User: The target is a tyrosine specific protein phosphatases domain-containing protein from Chloroflexota: MEHVYWVWNDLLAGRSGPTRAPWNAQTLYAGGIRAVVSLAQEVNVEDLTAYGILHYRGEFPPLSLFSEGMRKAFIYMALPVWRFIDTQVTAGKPTLVHCFAGQDRTGVILSGYLVTYQGLDPEKAIAQVRAVNPLVMREEGYEATVHLLSPNKLPDPRTLL

The starting nanobody, numbered sequentially, is: QVQLVESGGGLVQVGGSLRLSCVVSGSIKRIFAIGWYRQAPGKRREMVADILIKGFIYYAGSVKGRFTISRDNAKKTSYLQMNNVKPEDTGVYYCRLADSRDYWGQGTQVTVSS

In silico complex, binder last:
């Protein structure tokens, strides 16, 4: 499977979106992918359910996160995404996360899952994702967003904003 | 095409008040954030106030309690009410709207005189 980078066992991976690097949905399925998280509202993604792949569609804008309010708003939108990922991963379903480039929005979602559900410190989670894709979270505010998270704890949406 | 036009800037005495307006034109389907940023000479642009998704409002610590952001959806206008202004509030104030991309106004100068 081209452009896929695995960040946690054989169960969680990132990738660039199909507009930037076209994929073949049958090849994703044959390679073991059972769930896809599409983060980028600006990327047209085919309906993957026809190929036996569960498909979560998020609507994360492709923006720098240069204010703390924007970083916290990103986390607010990420809460249901992390729950979806954990549901698939604990059911043994390999899950692929992407945005447009597979770097910033994807990097925070992957790192944040490792922090909130797999108990890594933010620094270790970021390092684990960067070990397989060193380009993740280079845009302003994305790395800092992961540092707002605590191991094994989802932020409370009522106190987050 | 989305355009943002700021108005209401000018000279204001320390401790005084000023109200900035930002008129949004064009088609906007979803707003991730709409707010105000400022830039003092020689410094980088900083957030002053944002209205975020679900209507949450976030202020920079330096302006909290003194400034109030609001919007009027019927007029497609965002407002920044600046009360008890200080010399450090001097700068160019930019309106910002974020949906699938960032949009910025051209800025309006605020100068706080002692």
């Amino acid at each position: 499977m081209e452009h896929v980078y695995w960040v946690w066992n054989d169960l969680l991976a990132g990738r660039s979106g199909p507009t930037r690097a076209p994929w073949n949905a049958q090849t994703l399925y044959a390679g073991g992918i059972r769930a896809v998280v599409s983060l980028a509202q600006e990327v047209n993604v085919e309906d993957l359910t026809a190929y036996g792949i569960l498909h979560y569609r998020g609507e994360f804008p492709p923006l720098s996160l240069f204010s703390e309010g924007m970083r916290k708003a990103f986390i607010y939108m990420a809460l249901p995404v992390w729950r979806f990922i954990d549901t698939q991963v604990t059911a043994g379903k390999p899950t692929l996360v992407h945005c447009f480039a597979g770097q910033d929005r994807t990097g925070v979602i992957l790192s944040g899952y490792l922090v909130t559900y797999q108990g890594l410190d933010p620094e270790k989670a970021i390092a684990q994702v960067r070990a397989v894709n060193p380009l993740v979270m280079r845009e302003e505010g994305y790395e800092a967003t992961v540092h707002l998270l605590s191991p094994n704890k989802l932020p409370d949406p009522r106190t987050l904003l | 095409q989305v355009q943002l036009v700021e108005s209401g800037g000018g000279l204001v005495q320390v401790g005084g008040s000023l109200r900035l307006s930002c008129v949004v034109s064009g088609s906007i389907k979803r707003i991730f954030a709409i707010g105000w940023y400022r830039q003092a000479p020689g410094k980088r642009r900083e957030m002053v106030a944002d209205i975020l998704i679900k209507g949450f409002i976030y202020y920079a610590g330096s302006v909290k309690g003194r400034f109030t952001i609001s919007r009027d959806n019927a007029k497609k206008t965002s407002y920044l009410q600046m009360n008890n202004v200080k010399p450090e509030d001097t700068g160019v104030y930019y309106c910002r709207l974020a949906d699938s991309r960032d949009y910025w106004g051209q800025g309006t100068q605020v100068t706080v005189s002692s």

All structures and effects come from a model's assessment of predicted interfaces, not from measurement.

What do R96E and D102Y in CDR3 do?

Advisor: They are predicted to diminish binding greatly. Binder R96 originally rests against target F66 and M70, while D102 only grazes the surface. The variant cannot be placed reliably, so neither mutation can be singled out. The starting design remains the template.

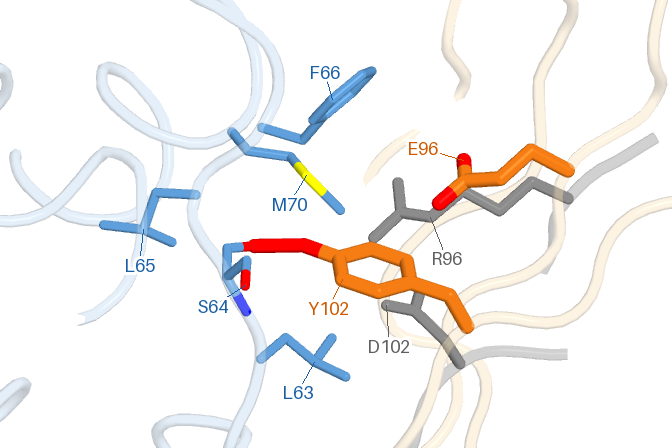
R96E and D102Y near target L63, F66 and M70, with old side chains gray, new ones orange and target residues blue. Each close-up shows one of several predicted models, with close polar atoms joined by dashes; some don't hold up in repeat predictions, and the text doesn't count them.

User: What about R30V in CDR1 with L52D in CDR2?

Advisor: Predicted binding is sharply diminished. Valine cannot keep binder R30's hydrogen bond to target Q41 or salt bridge to E59, and aspartate puts a charge where leucine meets target G69. Either could hurt, but there is no dependable structure to check.

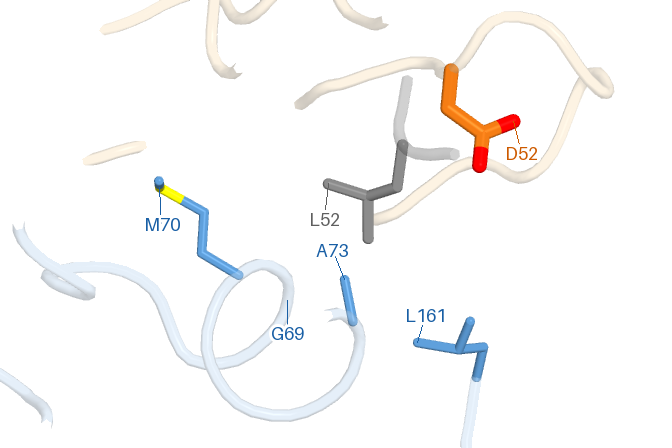
L52D laid onto the earlier pose, near target G69, M70 and A73.

User: And K54G in CDR2 with S100D in CDR3?

Advisor: This pair is predicted to boost binding and becomes the template. Glycine gives up most of lysine's contact with target Y76, which binder F56 now meets. Position 100 stays peripheral, and framework M47 and W104 lose their contacts. Removing lysine may let CDR2 settle differently, though neither mutation is tested alone.

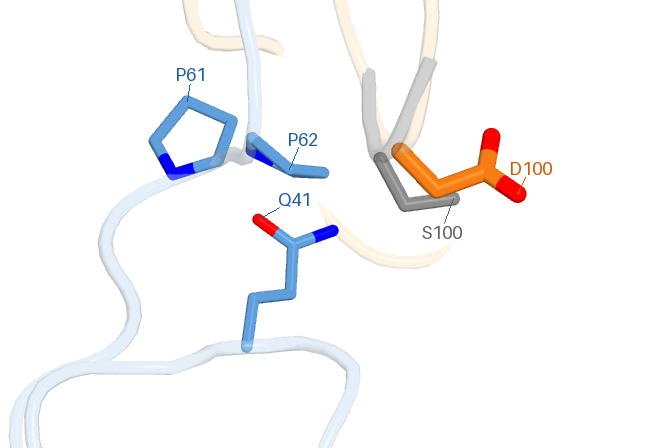
S100D near target Q41, P61 and P62.

User: How do F56T and Y58Q in CDR2 fare?

Advisor: They are expected to diminish binding. In the template, F56 lies against target Y76 and L161, and Y58 against target E68 and G69, hydrogen bonding to E68. Their replacements bond to the target backbone at L161 and G69, and the pose shifts. These polar contacts apparently do not make up for the rings.

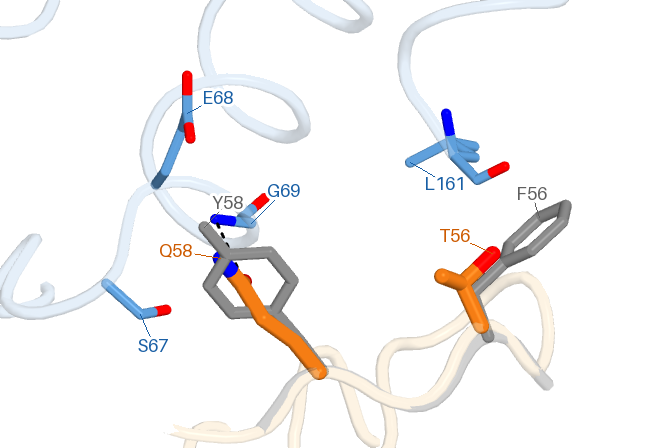
F56T and Y58Q near target E68, G69 and L161, with the old binder laid onto the new pose.

User: What does L52Y do alone?

Advisor: It boosts predicted binding and joins the template. Leucine touches target G69 and A73; tyrosine keeps both, adds M70 and hydrogen bonds to S67. Its broad ring probably covers this helix better. Nearby, binder F56 trades target Y76 for K72, A73 and L160.

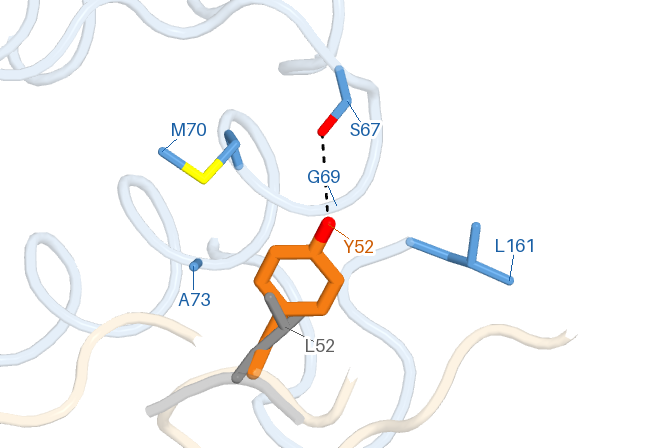
L52Y near target S67, G69, M70 and A73.

User: What happens with F32L in CDR1 and Y58L?

Advisor: The prediction is greatly diminished binding. Binder F32 sits among target P61, M70, A73, F74 and M77, and leucine no longer reaches A73 or F74. Binder L58 only brushes target G69, and Y52 loses its hydrogen bond. Poorer filling of the hydrophobic patch is plausible, but both mutations may contribute.

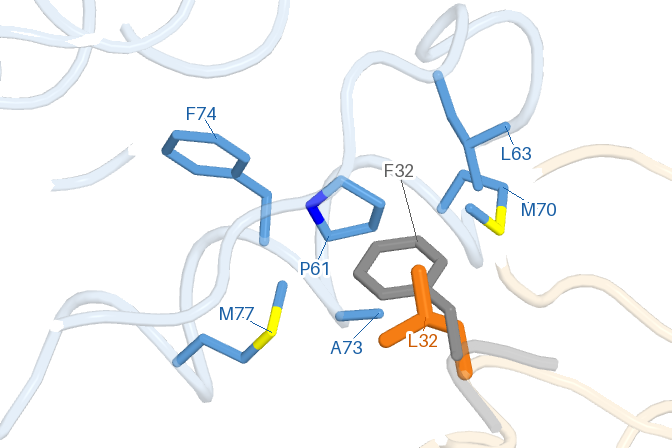
F32L among target P61, M70, A73, F74 and M77.

User: And Y52I?

Advisor: It is predicted to diminish binding severely. Isoleucine retains target G69 and A73 but loses M70 and the S67 hydrogen bond, while binder F56 loses target K72, A73 and L160. Hydrophobicity alone seems insufficient at position 52.

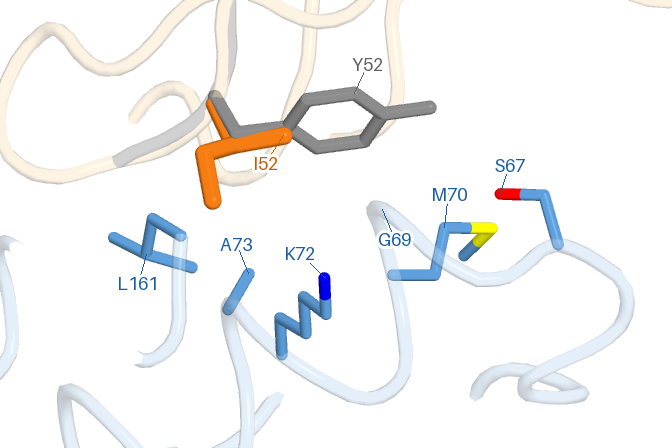
Y52I near target S67, G69, M70 and A73.

User: How about R30T with Y52F?

Advisor: Predicted binding is about the same, so the template stays. Phenylalanine preserves the packing against target G69, M70 and A73 without bonding to S67, suggesting that the ring matters more than the hydroxyl. Threonine gives up binder R30's contacts with target M77 and the E59 backbone, which appear dispensable here.

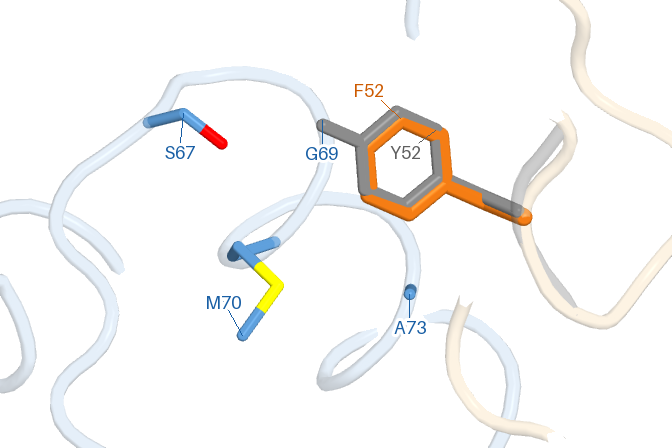
Y52F near target S67, G69, M70 and A73.

User: What if F32Y accompanies Y52F?

Advisor: Modelled binding holds level, and neither mutation is kept. Binder Y32 retains most of the hydrophobic contacts and hydrogen bonds to the target backbone at M70 and F74, while binder F52 still covers the helix. Either aromatic seems acceptable at these positions.

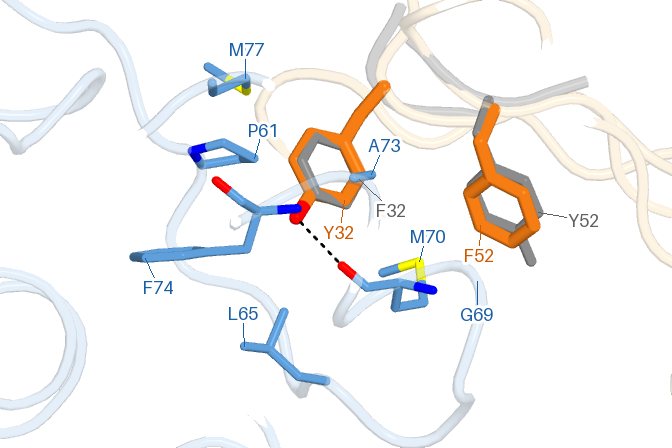
F32Y and Y52F near target P61, G69, M70, F74 and M77.

User: What does Y52K do?

Advisor: It greatly diminishes predicted binding, leaving no trustworthy pose. A flexible, charged lysine is probably a poor substitute for a ring lying across the nonpolar surface of target G69, M70 and A73.

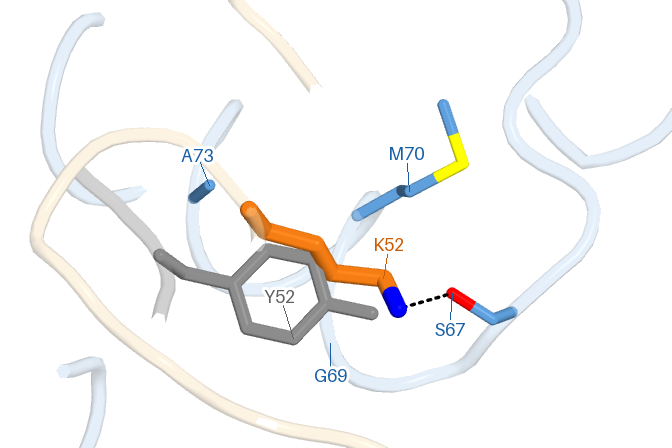
Y52K near target S67, G69, M70 and A73.

User: And D99A in CDR3?

Advisor: Binding is predicted to be essentially unchanged, and the template stands. Alanine loses aspartate's hydrogen bond to target Q41 and only skims the nearby loops, so that bond appears to contribute little.

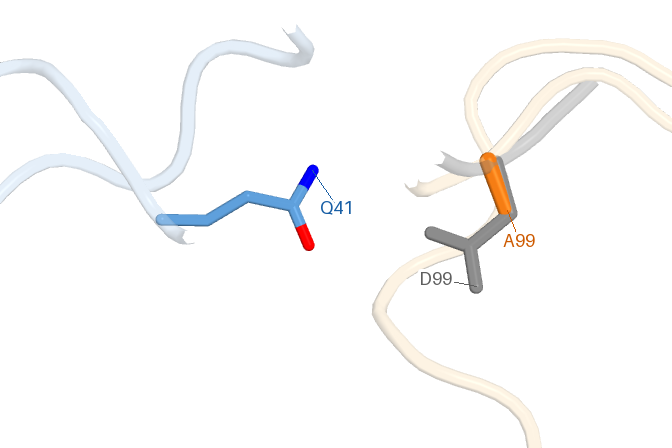
D99A beside target Q41.

User: What comes of G54L with F56L?

Advisor: Computed binding is greatly diminished. In the template, G54 hardly meets target Y76, while F56 lies against target G69, K72, A73 and L160. Added bulk at 54 or the missing ring at 56 could disturb CDR2, but the variant's placement is too uncertain to tell.

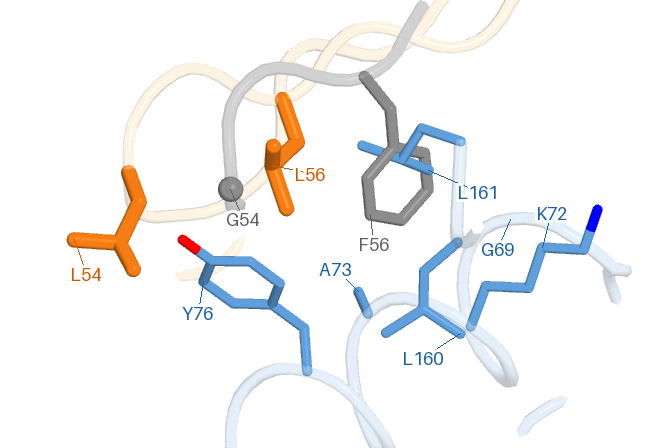
G54L and F56L near target G69, K72, A73, Y76 and L160.

User: And G54L with Y58Q?

Advisor: This trial is also predicted to diminish binding steeply, with no reliable pose. It removes the ring beside target E68 and G69. Both G54L variants fare badly, hinting that the loop prefers glycine's small size or flexibility, although each also loses an aromatic residue.

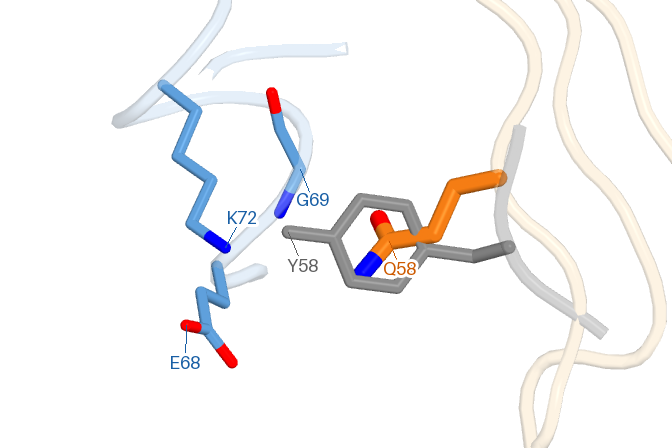
Y58Q near target E68, G69 and K72.

User: What about D100M?

Advisor: Expected binding hardly moves, so the template keeps D100. Aspartate only grazes the target, whereas methionine rests against target Q41 and E42. A nonpolar side chain may gain little from these polar neighbors.

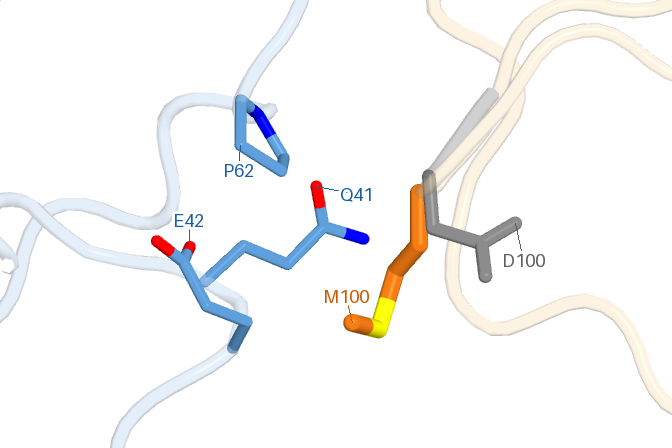
D100M near target Q41, E42 and P62.

User: How do Y58H and D99Y fare?

Advisor: Together they are predicted to boost binding, and both enter the template. Histidine makes less contact than tyrosine with target E68 and G69, and position 99 loses its hydrogen bond to target Q41. Elsewhere, binder F32 gains target L63, and binder F56 exchanges target L160 for L161. The contacts do not clearly explain the gain.

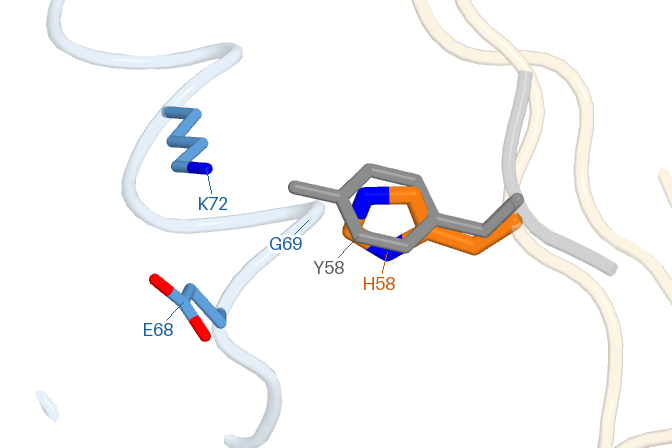
Y58H near target E68, G69 and K72.

User: And R101H in CDR3?

Advisor: Predicted binding stays about level, and the mutation is not kept. Both side chains only brush target L63, so there is probably little to gain or lose.

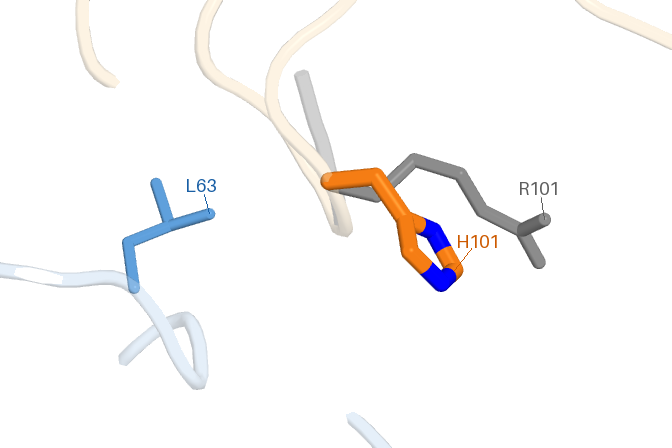
R101H beside target L63.

User: Which design is best overall?

Advisor: The template carrying L52Y, K54G, Y58H, D99Y and S100D is best, with a confidently modelled interface and far better predicted binding than the start.

Its sequence is: QVQLVESGGGLVQVGGSLRLSCVVSGSIKRIFAIGWYRQAPGKRREMVADIYIGGFIHYAGSVKGRFTISRDNAKKTSYLQMNNVKPEDTGVYYCRLAYDRDYWGQGTQVTVSS

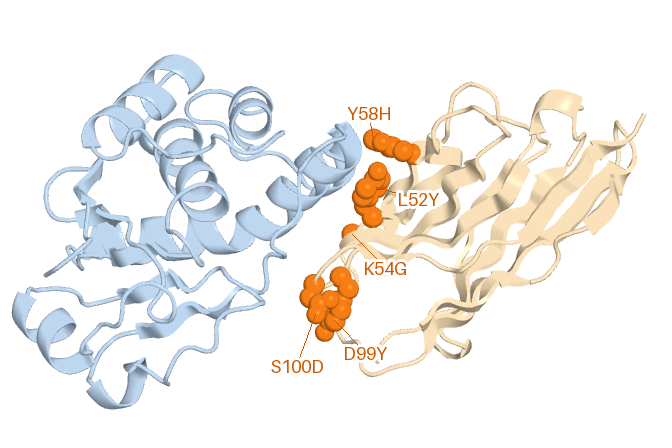
The final complex, with the target pale blue, the binder pale orange and side chains that differ from the start as orange spheres.

User: What does this target want from a binder?

Advisor: The predictions favor aromatic and hydrophobic coverage of the target's helical surface from G69 to M77. Binder position 32 suits phenylalanine or tyrosine against target P61, M70, A73 and M77. Position 52 has the clearest preference, for an aromatic ring over target G69, M70 and A73. Binder F56 extends the coverage to target K72 and L161, apparently helped by glycine at 54. Binder I53, never varied, meets target A73, Y76 and M77, while binder R96 lies against target F66 and M70.

Binder positions 99 to 101 appear tolerant, and extra hydrogen bonds do not reliably help. The predictions argue against aliphatic or charged residues at 52. On the weaker evidence of paired mutations, they also disfavor removing the rings at 32, 56 or 58, adding bulk at 54 and reversing the charge at 96.